# Designing a minibinder for a MarR family regulator

An arginine projects from a helix of the target, a MarR family transcriptional regulator from Caenispirillum, one turn along from a leucine. Its long side chain offers a binder both a positive charge to pair with and a hydrocarbon stem to lean against. The starting design, a 65-residue minibinder, approaches this site with two helices joined by a loop.

Target sequence: MTKKTTANKLGALATALSDAMAEGFGDLSPSAAAAILTLRQTETLGTTELADVVGLSQPACTRMIDRLVADKLAERRPAQGRMVPITLTDQGRRLGELIQARRLGVLRGLTDGLDKKDRKELDRLLEKLLAGIAATSDTPRRACRLCDMRVCDGKGCPHTVAMPAPAAGAAE

Starting binder sequence: MSERERRIRTALRLMLREAKLTVRFMRSGGFASMSPEETAQYFRTLIELFPDILENRGLIPKRER

This is the structural model for those sequences.
Amino acid sequence: MTKKTTANKLGALATALSDAMAEGFGDLSPSAAAAILTLRQTETLGTTELADVVGLSQPACTRMIDRLVADKLAERRPAQGRMVPITLTDQGRRLGELIQARRLGVLRGLTDGLDKKDRKELDRLLEKLLAGIAATSDTPRRACRLCDMRVCDGKGCPHTVAMPAPAAGAAE
Amino acid sequence: MSERERRIRTALRLMLREAKLTVRFMRSGGFASMSPEETAQYFRTLIELFPDILENRGLIPKRER
């Protein structure tokens, strides 16, 4: 009884949050929004890696990238072997800031209804649930596809090891 | 309907959508958790970025900068 009730409430929350976050994407598809938010934090992803992160087939991901390039939100860099790096333009980075602010605003609006003690307990429980998901997932970056990794700064998030650091001194 | 008229209608819909999203962000307390500088940057992004996106999509003519 209690286990089924908790599971049902968790599902209702997930549905409500997914819908609320999606509204903040404007006319971007959920996959396009995820691509922008991921690329803000990792400049070296190719099409194959990006497709895996956002949950698309490679042809669908290629079409999504083509639309972002046409909108001047992203660009393809010169190929490095079989990998074609995808990076955001300045416009793409600014759009990513906007949609992340909207996403975090929705999420903060929910948790602001809790007092400090309850927010700390919720954070602890979320860490346990996310660790369980990471342990059984063969695509751990997919769970983080919308995250702002700077907010966690690696503290208490079981997925932070999955995010590669940007190359140091890469300016030429 | 002419191609120009379709583009204008699309641009208007997108601008109205952005306005509605901003009202919702305000009602959800989004600006309350932001500094004045962050709030200004949110609006600067809308004022500068969104017209650039519409122009890149060919929905409005190139603008003087």

All structures and binding outcomes described here are computer predictions, not measurements. Each design is compared with the baseline, the best binder so far. Substitutions are always in the binder, and their contact partners belong to the target.

## Polar side chains on helix 1

The first design combines Arg24Lys with Asp52Glu. Binder Arg24 forms a salt bridge with target Glu23, while Asp52 only grazes target Gln91. Predicted affinity is essentially unchanged, and the starting design remains the baseline. Lysine preserves the salt bridge, and the longer glutamate forms a hydrogen bond to Gln91. Both keep the original charge, which probably explains the small effect.

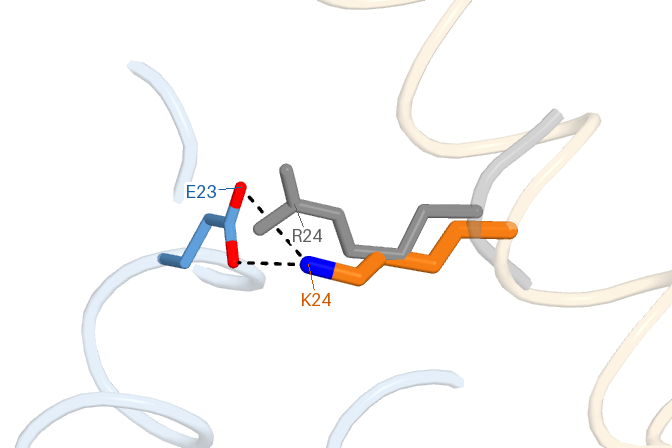
Arg24Lys beside target Glu23, with the old side chain in gray, the new one in orange and target residues in blue. The close-ups each come from a single predicted structure, whose polar contacts are dashed; a bond that most other predictions lack is treated as absent in the text.

Glu18Gln and Arg24Asn replace the binder's salt bridges to target Arg102 and Glu23, respectively. The design is predicted to bind about as well as the baseline and is set aside. Each amide forms a hydrogen bond with the same partner as before, suggesting that a neutral polar group can stand in for a charge here.

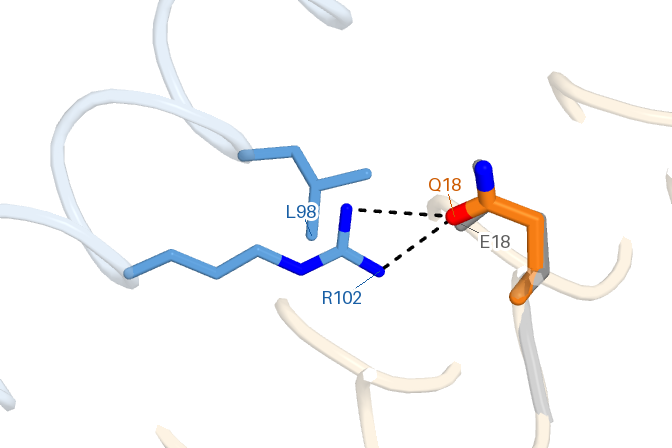
Glu18Gln with target Leu98 and Arg102.

## The binding face of helix 2

Tyr42Trp comes paired with Asn56Lys. Binder Tyr42 rests on target Leu98 and forms a hydrogen bond to Arg102. Asn56 lies against target Asp71 and Lys72, with hydrogen bonds to the Asp71 backbone and to Gln91. Predicted affinity falls sharply, and the pair is discarded. The model cannot place this binder reliably. Tryptophan is bulkier and lacks the hydroxyl, while lysine brings a positive charge near Lys72, so either could be responsible.

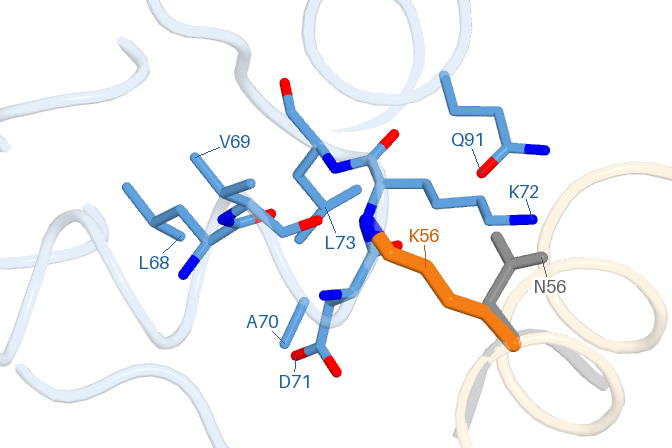
Asn56Lys laid onto the baseline pose, near target Asp71, Lys72, Leu73 and Gln91.

Tyr42Val alters only the tyrosine that spans target Leu98 and Arg102. The predicted effect is negative, so tyrosine stays. Again the binder's placement is uncertain. Valine is probably too short to cover the leucine, and its side chain cannot form a hydrogen bond with the arginine.

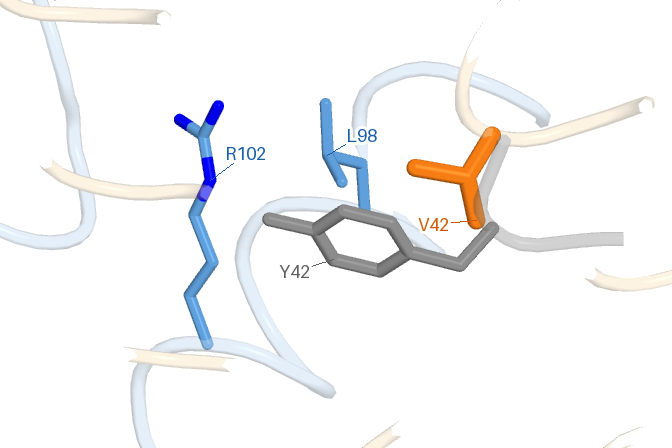
Tyr42Val with target Leu98 and Arg102.

Thr45Trp enlarges a residue that leans on target Arg94. Predicted binding holds steady, and the baseline stands. The indole ring settles against target Glu97 and Leu98, while binder Glu48 loses its salt bridge to Arg94. There appears to be room for a large ring, though the gain and loss may cancel.

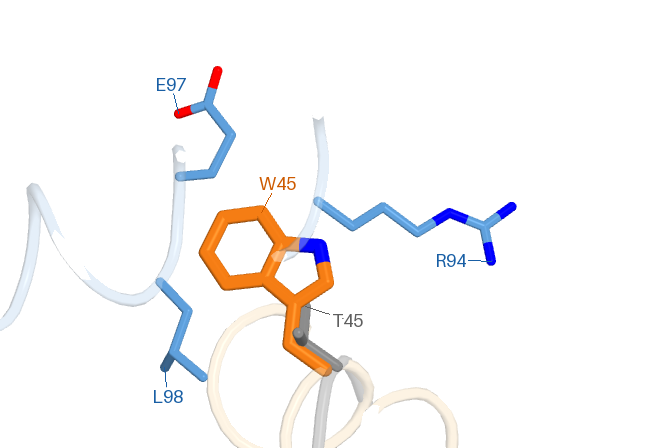
Thr45Trp among target Arg94, Glu97 and Leu98.

Glu48Asp shortens the acid that pairs with target Arg94. The predicted effect is neutral, and glutamate is kept. Aspartate scarcely reaches the arginine, so this salt bridge seems to contribute little, as is common for ion pairs exposed to water.

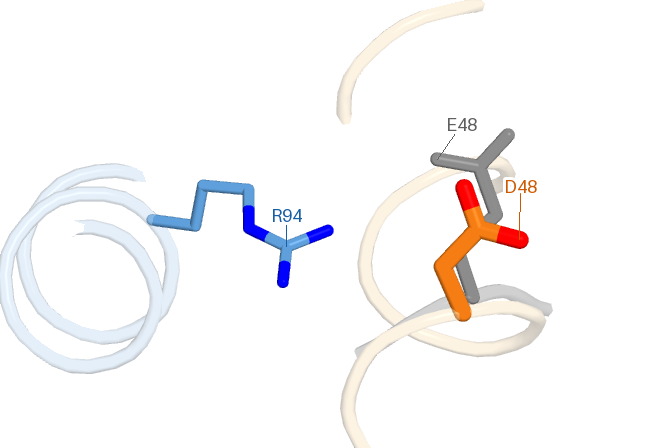
Glu48Asp beside target Arg94.

Ile53Leu rearranges a side chain that just brushes target Leu73 and Leu95. Predicted affinity hardly moves, and the substitution is not adopted. Leucine makes firmer contact with Leu73, but binder Leu49 loses touch with target Arg94, perhaps offsetting the gain.

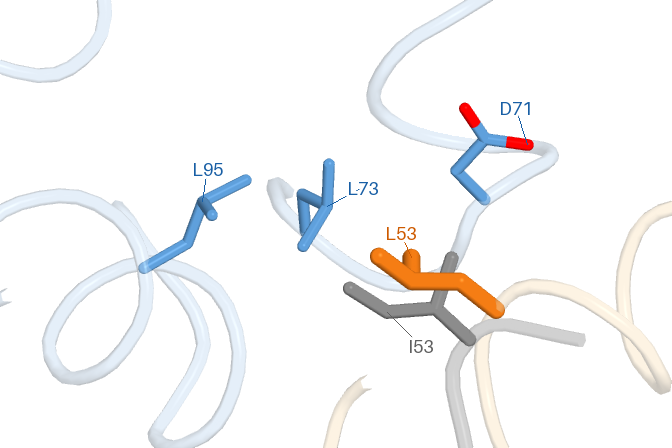
Ile53Leu near target Asp71, Leu73 and Leu95.

## Aliphatic side chains near target Arg102 and Leu98

Leu21Ala trims a helix 1 residue that sits against target Glu23 and Arg102. Predicted affinity rises substantially, and this design becomes the baseline. Alanine makes only a glancing contact with Arg102, but the whole binder shifts. Binder Glu18 now reaches target Leu95, and Phe25 lies against target Gly105 and Val106. In exchange, binder Leu14 leaves target Asp27, and Arg17 leaves target Gly26.

The likely explanation is that leucine acts as a wedge, holding the binder away from a better fit. A side chain can touch the target and still hinder the interface as a whole.

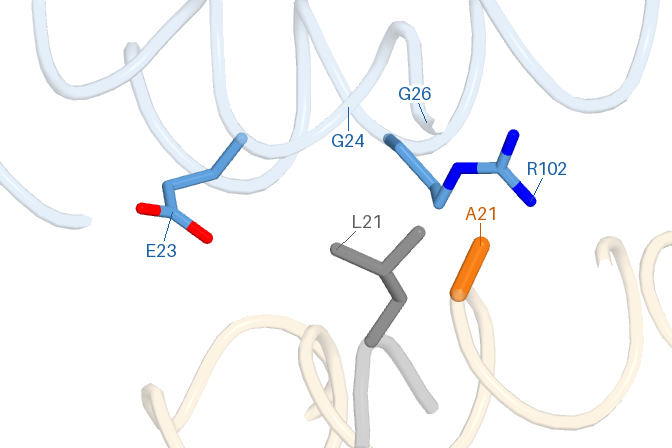
Leu21Ala with target Glu23, Gly24, Gly26 and Arg102.

On the Ala21 baseline, Glu38Ala and Leu46Ala remove a salt bridge to target Arg108 and a hydrophobic contact with target Leu98. Together they are predicted to diminish binding greatly, and neither is kept. Both alanines lack steady contact with the target. The binder moves, so that its Glu18 leaves target Leu95 and its Phe25 leaves target Val106. The two substitutions cannot be judged separately here.

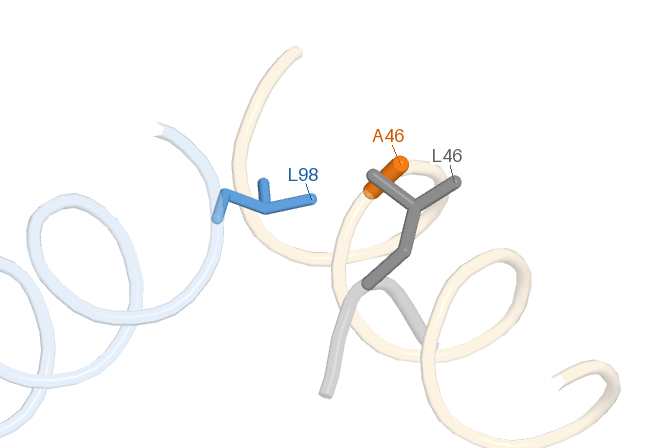
Leu46Ala beside target Leu98.

Leu46Ile changes only the shape of the side chain that meets target Leu98. This design is predicted to bind far worse, so leucine stays. Isoleucine still touches Leu98, yet the binder shifts and again loses its contacts with target Leu95 and Val106. Branching closer to the backbone may disturb how the helices sit together. Hydrophobicity alone does not appear to be enough at this position.

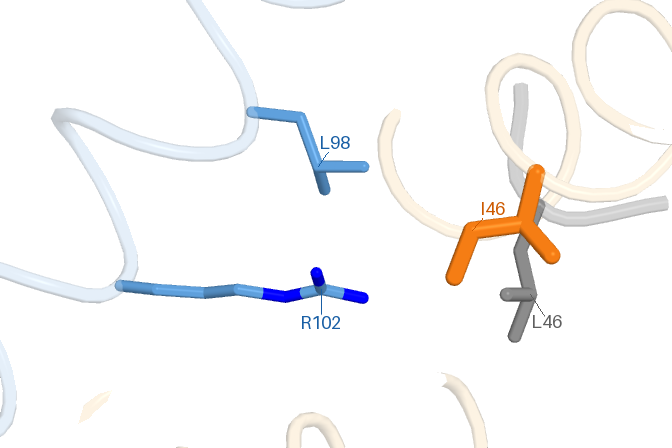
Leu46Ile near target Leu98 and Arg102, with the old binder laid onto the new pose.

## The amino terminus and the connecting loop

Ser2Thr adds a methyl group to a residue that has no lasting contact with the target. No appreciable change in binding is predicted, and the baseline is retained. Threonine also stays clear of the interface, which probably accounts for the result.

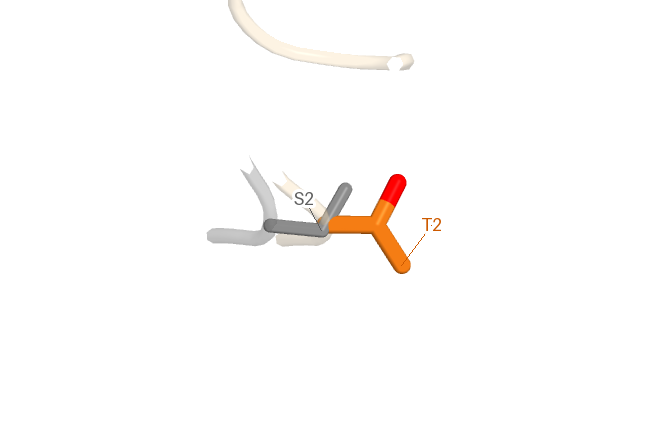
Ser2Thr, with no target residue close enough to be drawn.

Another design joins Ser2Thr, again away from the target, to Ser33Val. Binder Ser33 lies against target Arg108, forms a hydrogen bond to it through its own backbone, and forms another to the backbone of target Gly105. Predicted affinity stays level, and the pair is left behind. Valine keeps the backbone bond to Arg108 and touches target Gly105, Arg108 and Asp112. Its added packing may compensate for the lost bond to Gly105.

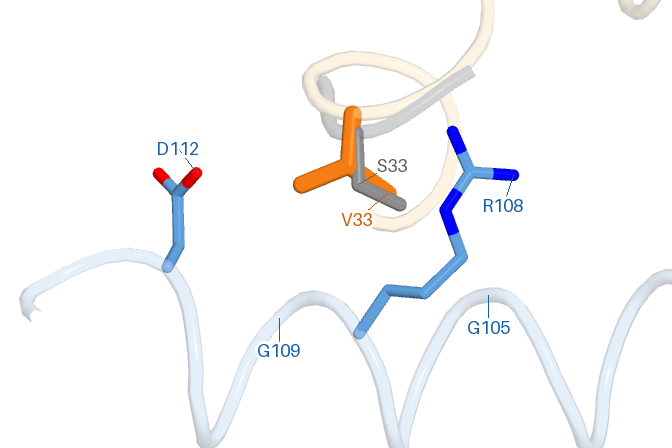
Ser33Val among target Gly105, Arg108, Gly109 and Asp112.

## Around the target's arginines and aspartates

Thr22Asp places a negative charge where threonine only skims target Arg102. The predicted effect is strongly negative, and threonine is retained. Aspartate does form a salt bridge with Arg102, but the binder shifts, its Glu18 leaves target Leu95, and its Ser33 loses the hydrogen bonds to target Gly105 and Arg108. The new ion pair seems to cost more in overall fit than it returns.

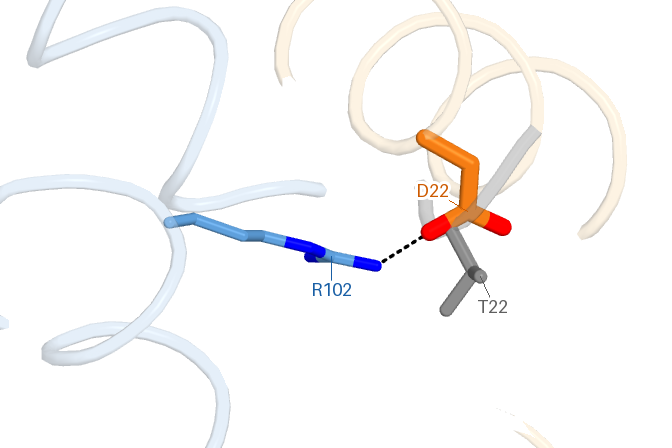
Thr22Asp beside target Arg102.

Glu48Asp returns, now with Arg57Trp. In this baseline, Glu48 rests against target Arg94, while binder Arg57 touches target Lys72 and forms hydrogen bonds to Gln91 and the Asp71 backbone. Predicted binding is about the same, so neither substitution is carried forward. Asp48 forms a salt bridge with Arg94, and Trp57 lies across Asp71 and Lys72. A ring can apparently replace the arginine's hydrogen bonds, at least in this combination.

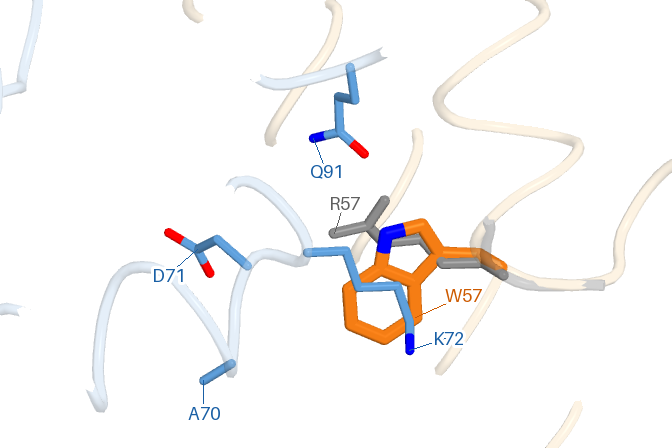
Arg57Trp with target Ala70, Asp71, Lys72 and Gln91.

Thr45Asp replaces a threonine that now contacts target Arg94, Glu97 and Leu98, with a hydrogen bond to Glu97. Predicted affinity falls steeply, and the design is dropped. Aspartate pairs with Arg94 but gives up the other contacts, and the binder slips away from target Leu95 and Val106. Since tryptophan is tolerated here in the starting design, the likelier problem is charge rather than size: a carboxylate suits neither Leu98 nor the acidic Glu97.

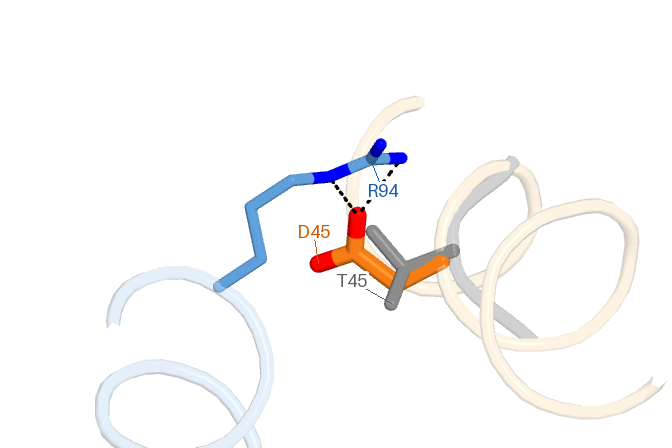
Thr45Asp beside target Arg94, with the old binder laid onto the new pose.

Arg17Phe puts a ring in place of an arginine that lies against target Asp27. The model predicts no clear difference in binding, and arginine stays. Phenylalanine keeps the contact, while binder Arg13 forms a salt bridge with Asp27. This neighbor may make the charge at position 17 dispensable.

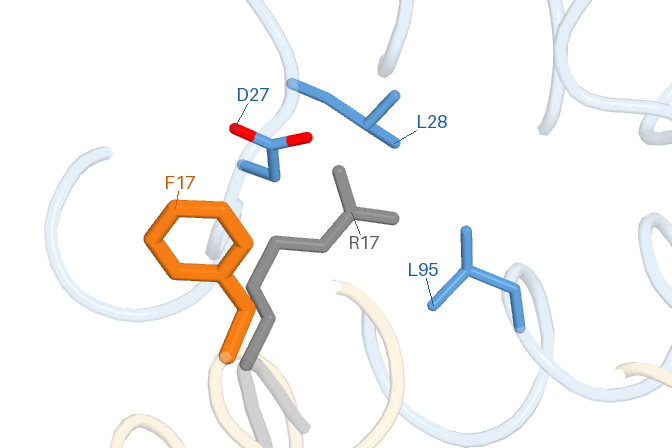
Arg17Phe near target Asp27, Leu28 and Leu95.

Arg24Ile and Glu48Met make two charged positions hydrophobic. Binder Arg24 is now in only faint contact with target Glu23 and Gly26, and Glu48 leans on target Arg94. The pair is predicted to bind much worse and is discarded. No dependable placement emerges, and the modest original contacts do not explain so large a loss. The tolerated replacements at both positions are all polar, so polarity may matter at one or both.

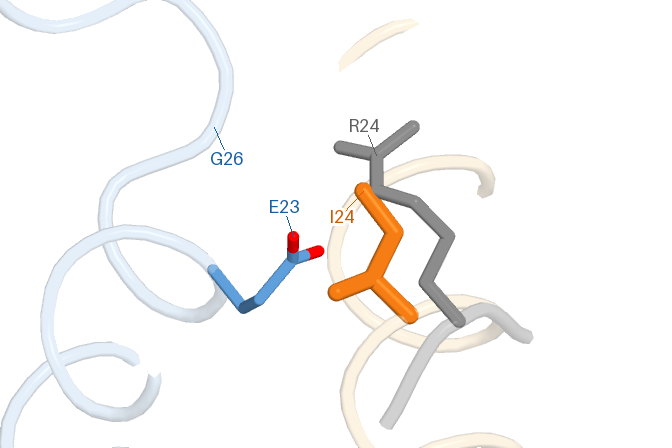
Arg24Ile laid onto the baseline pose, near target Glu23 and Gly26.

Pro51Leu accompanies Arg57Phe. Binder Pro51 has no steady partner on the target, while Arg57 touches target Lys72 and forms hydrogen bonds to Gln91 and the Asp71 backbone. The combination is predicted to boost binding and becomes the baseline. Phe57 lies against Asp71 and Lys72, and Leu51 stays off the target. Binder Arg13 gains a salt bridge to target Asp71, Leu14 also reaches Asp71, and Leu49 meets target Leu95.

Replacing proline restores a backbone hydrogen bond donor and may steady helix 2, while phenylalanine removes a positive charge beside Lys72. Neither substitution is tested alone, so the credit belongs to the pair.

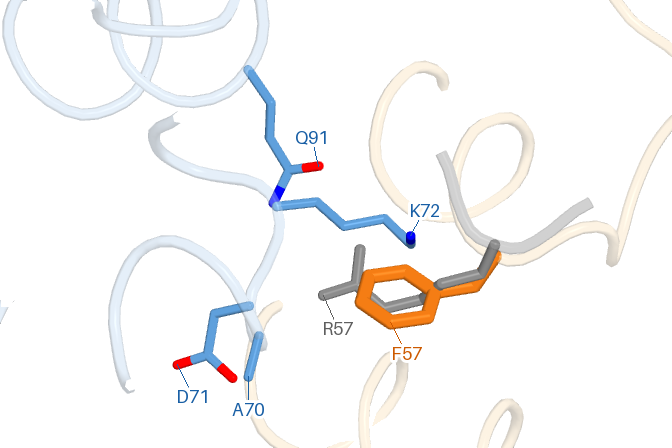
Arg57Phe with target Ala70, Asp71, Lys72 and Gln91.

## The interface as a whole

The best design carries Leu21Ala, Pro51Leu and Arg57Phe. It is predicted to bind far better than the starting design, and its interface is modelled with confidence.

Final binder sequence: MSERERRIRTALRLMLREAKATVRFMRSGGFASMSPEETAQYFRTLIELFLDILENFGLIPKRER

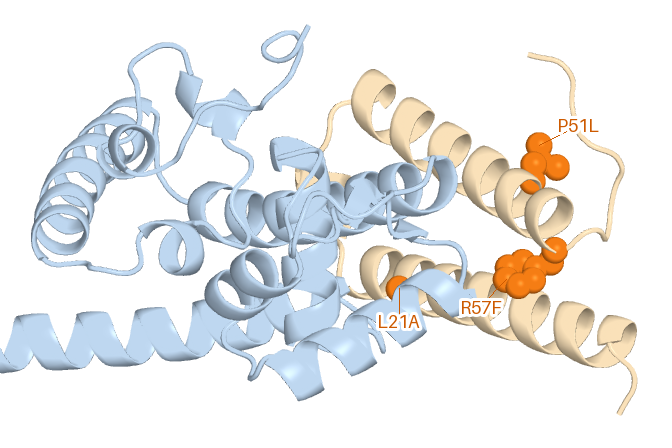
The final complex, with the target in pale blue, the binder in pale orange and the side chains that differ from the start as orange spheres.

The predictions favor a closely fitted core along the target helix running from Gln91 to Arg108. At binder position 42 they favor tyrosine, which covers target Leu98 and forms a hydrogen bond to Arg102. Position 46 prefers leucine even to isoleucine, position 45 suits an uncharged residue such as threonine, and position 21 does best with the small alanine. Binder Glu18 and Phe25 reach target Leu95 and Val106, contacts that are repeatedly lost when the binder shifts and predicted affinity falls.

The rim appears more forgiving. Conservative polar substitutions are tolerated at binder positions 18, 24 and 48, as are valine at 33 and phenylalanine at 17. Phenylalanine at 57, against target Asp71 and Lys72, is favored together with leucine at 51.

The predictions argue against leucine at position 21, shrinking Tyr42, reshaping Leu46, and making positions 24 and 48 hydrophobic together. They also disfavor aspartate at 22 or 45, where a new salt bridge to a target arginine comes at the expense of the surrounding fit.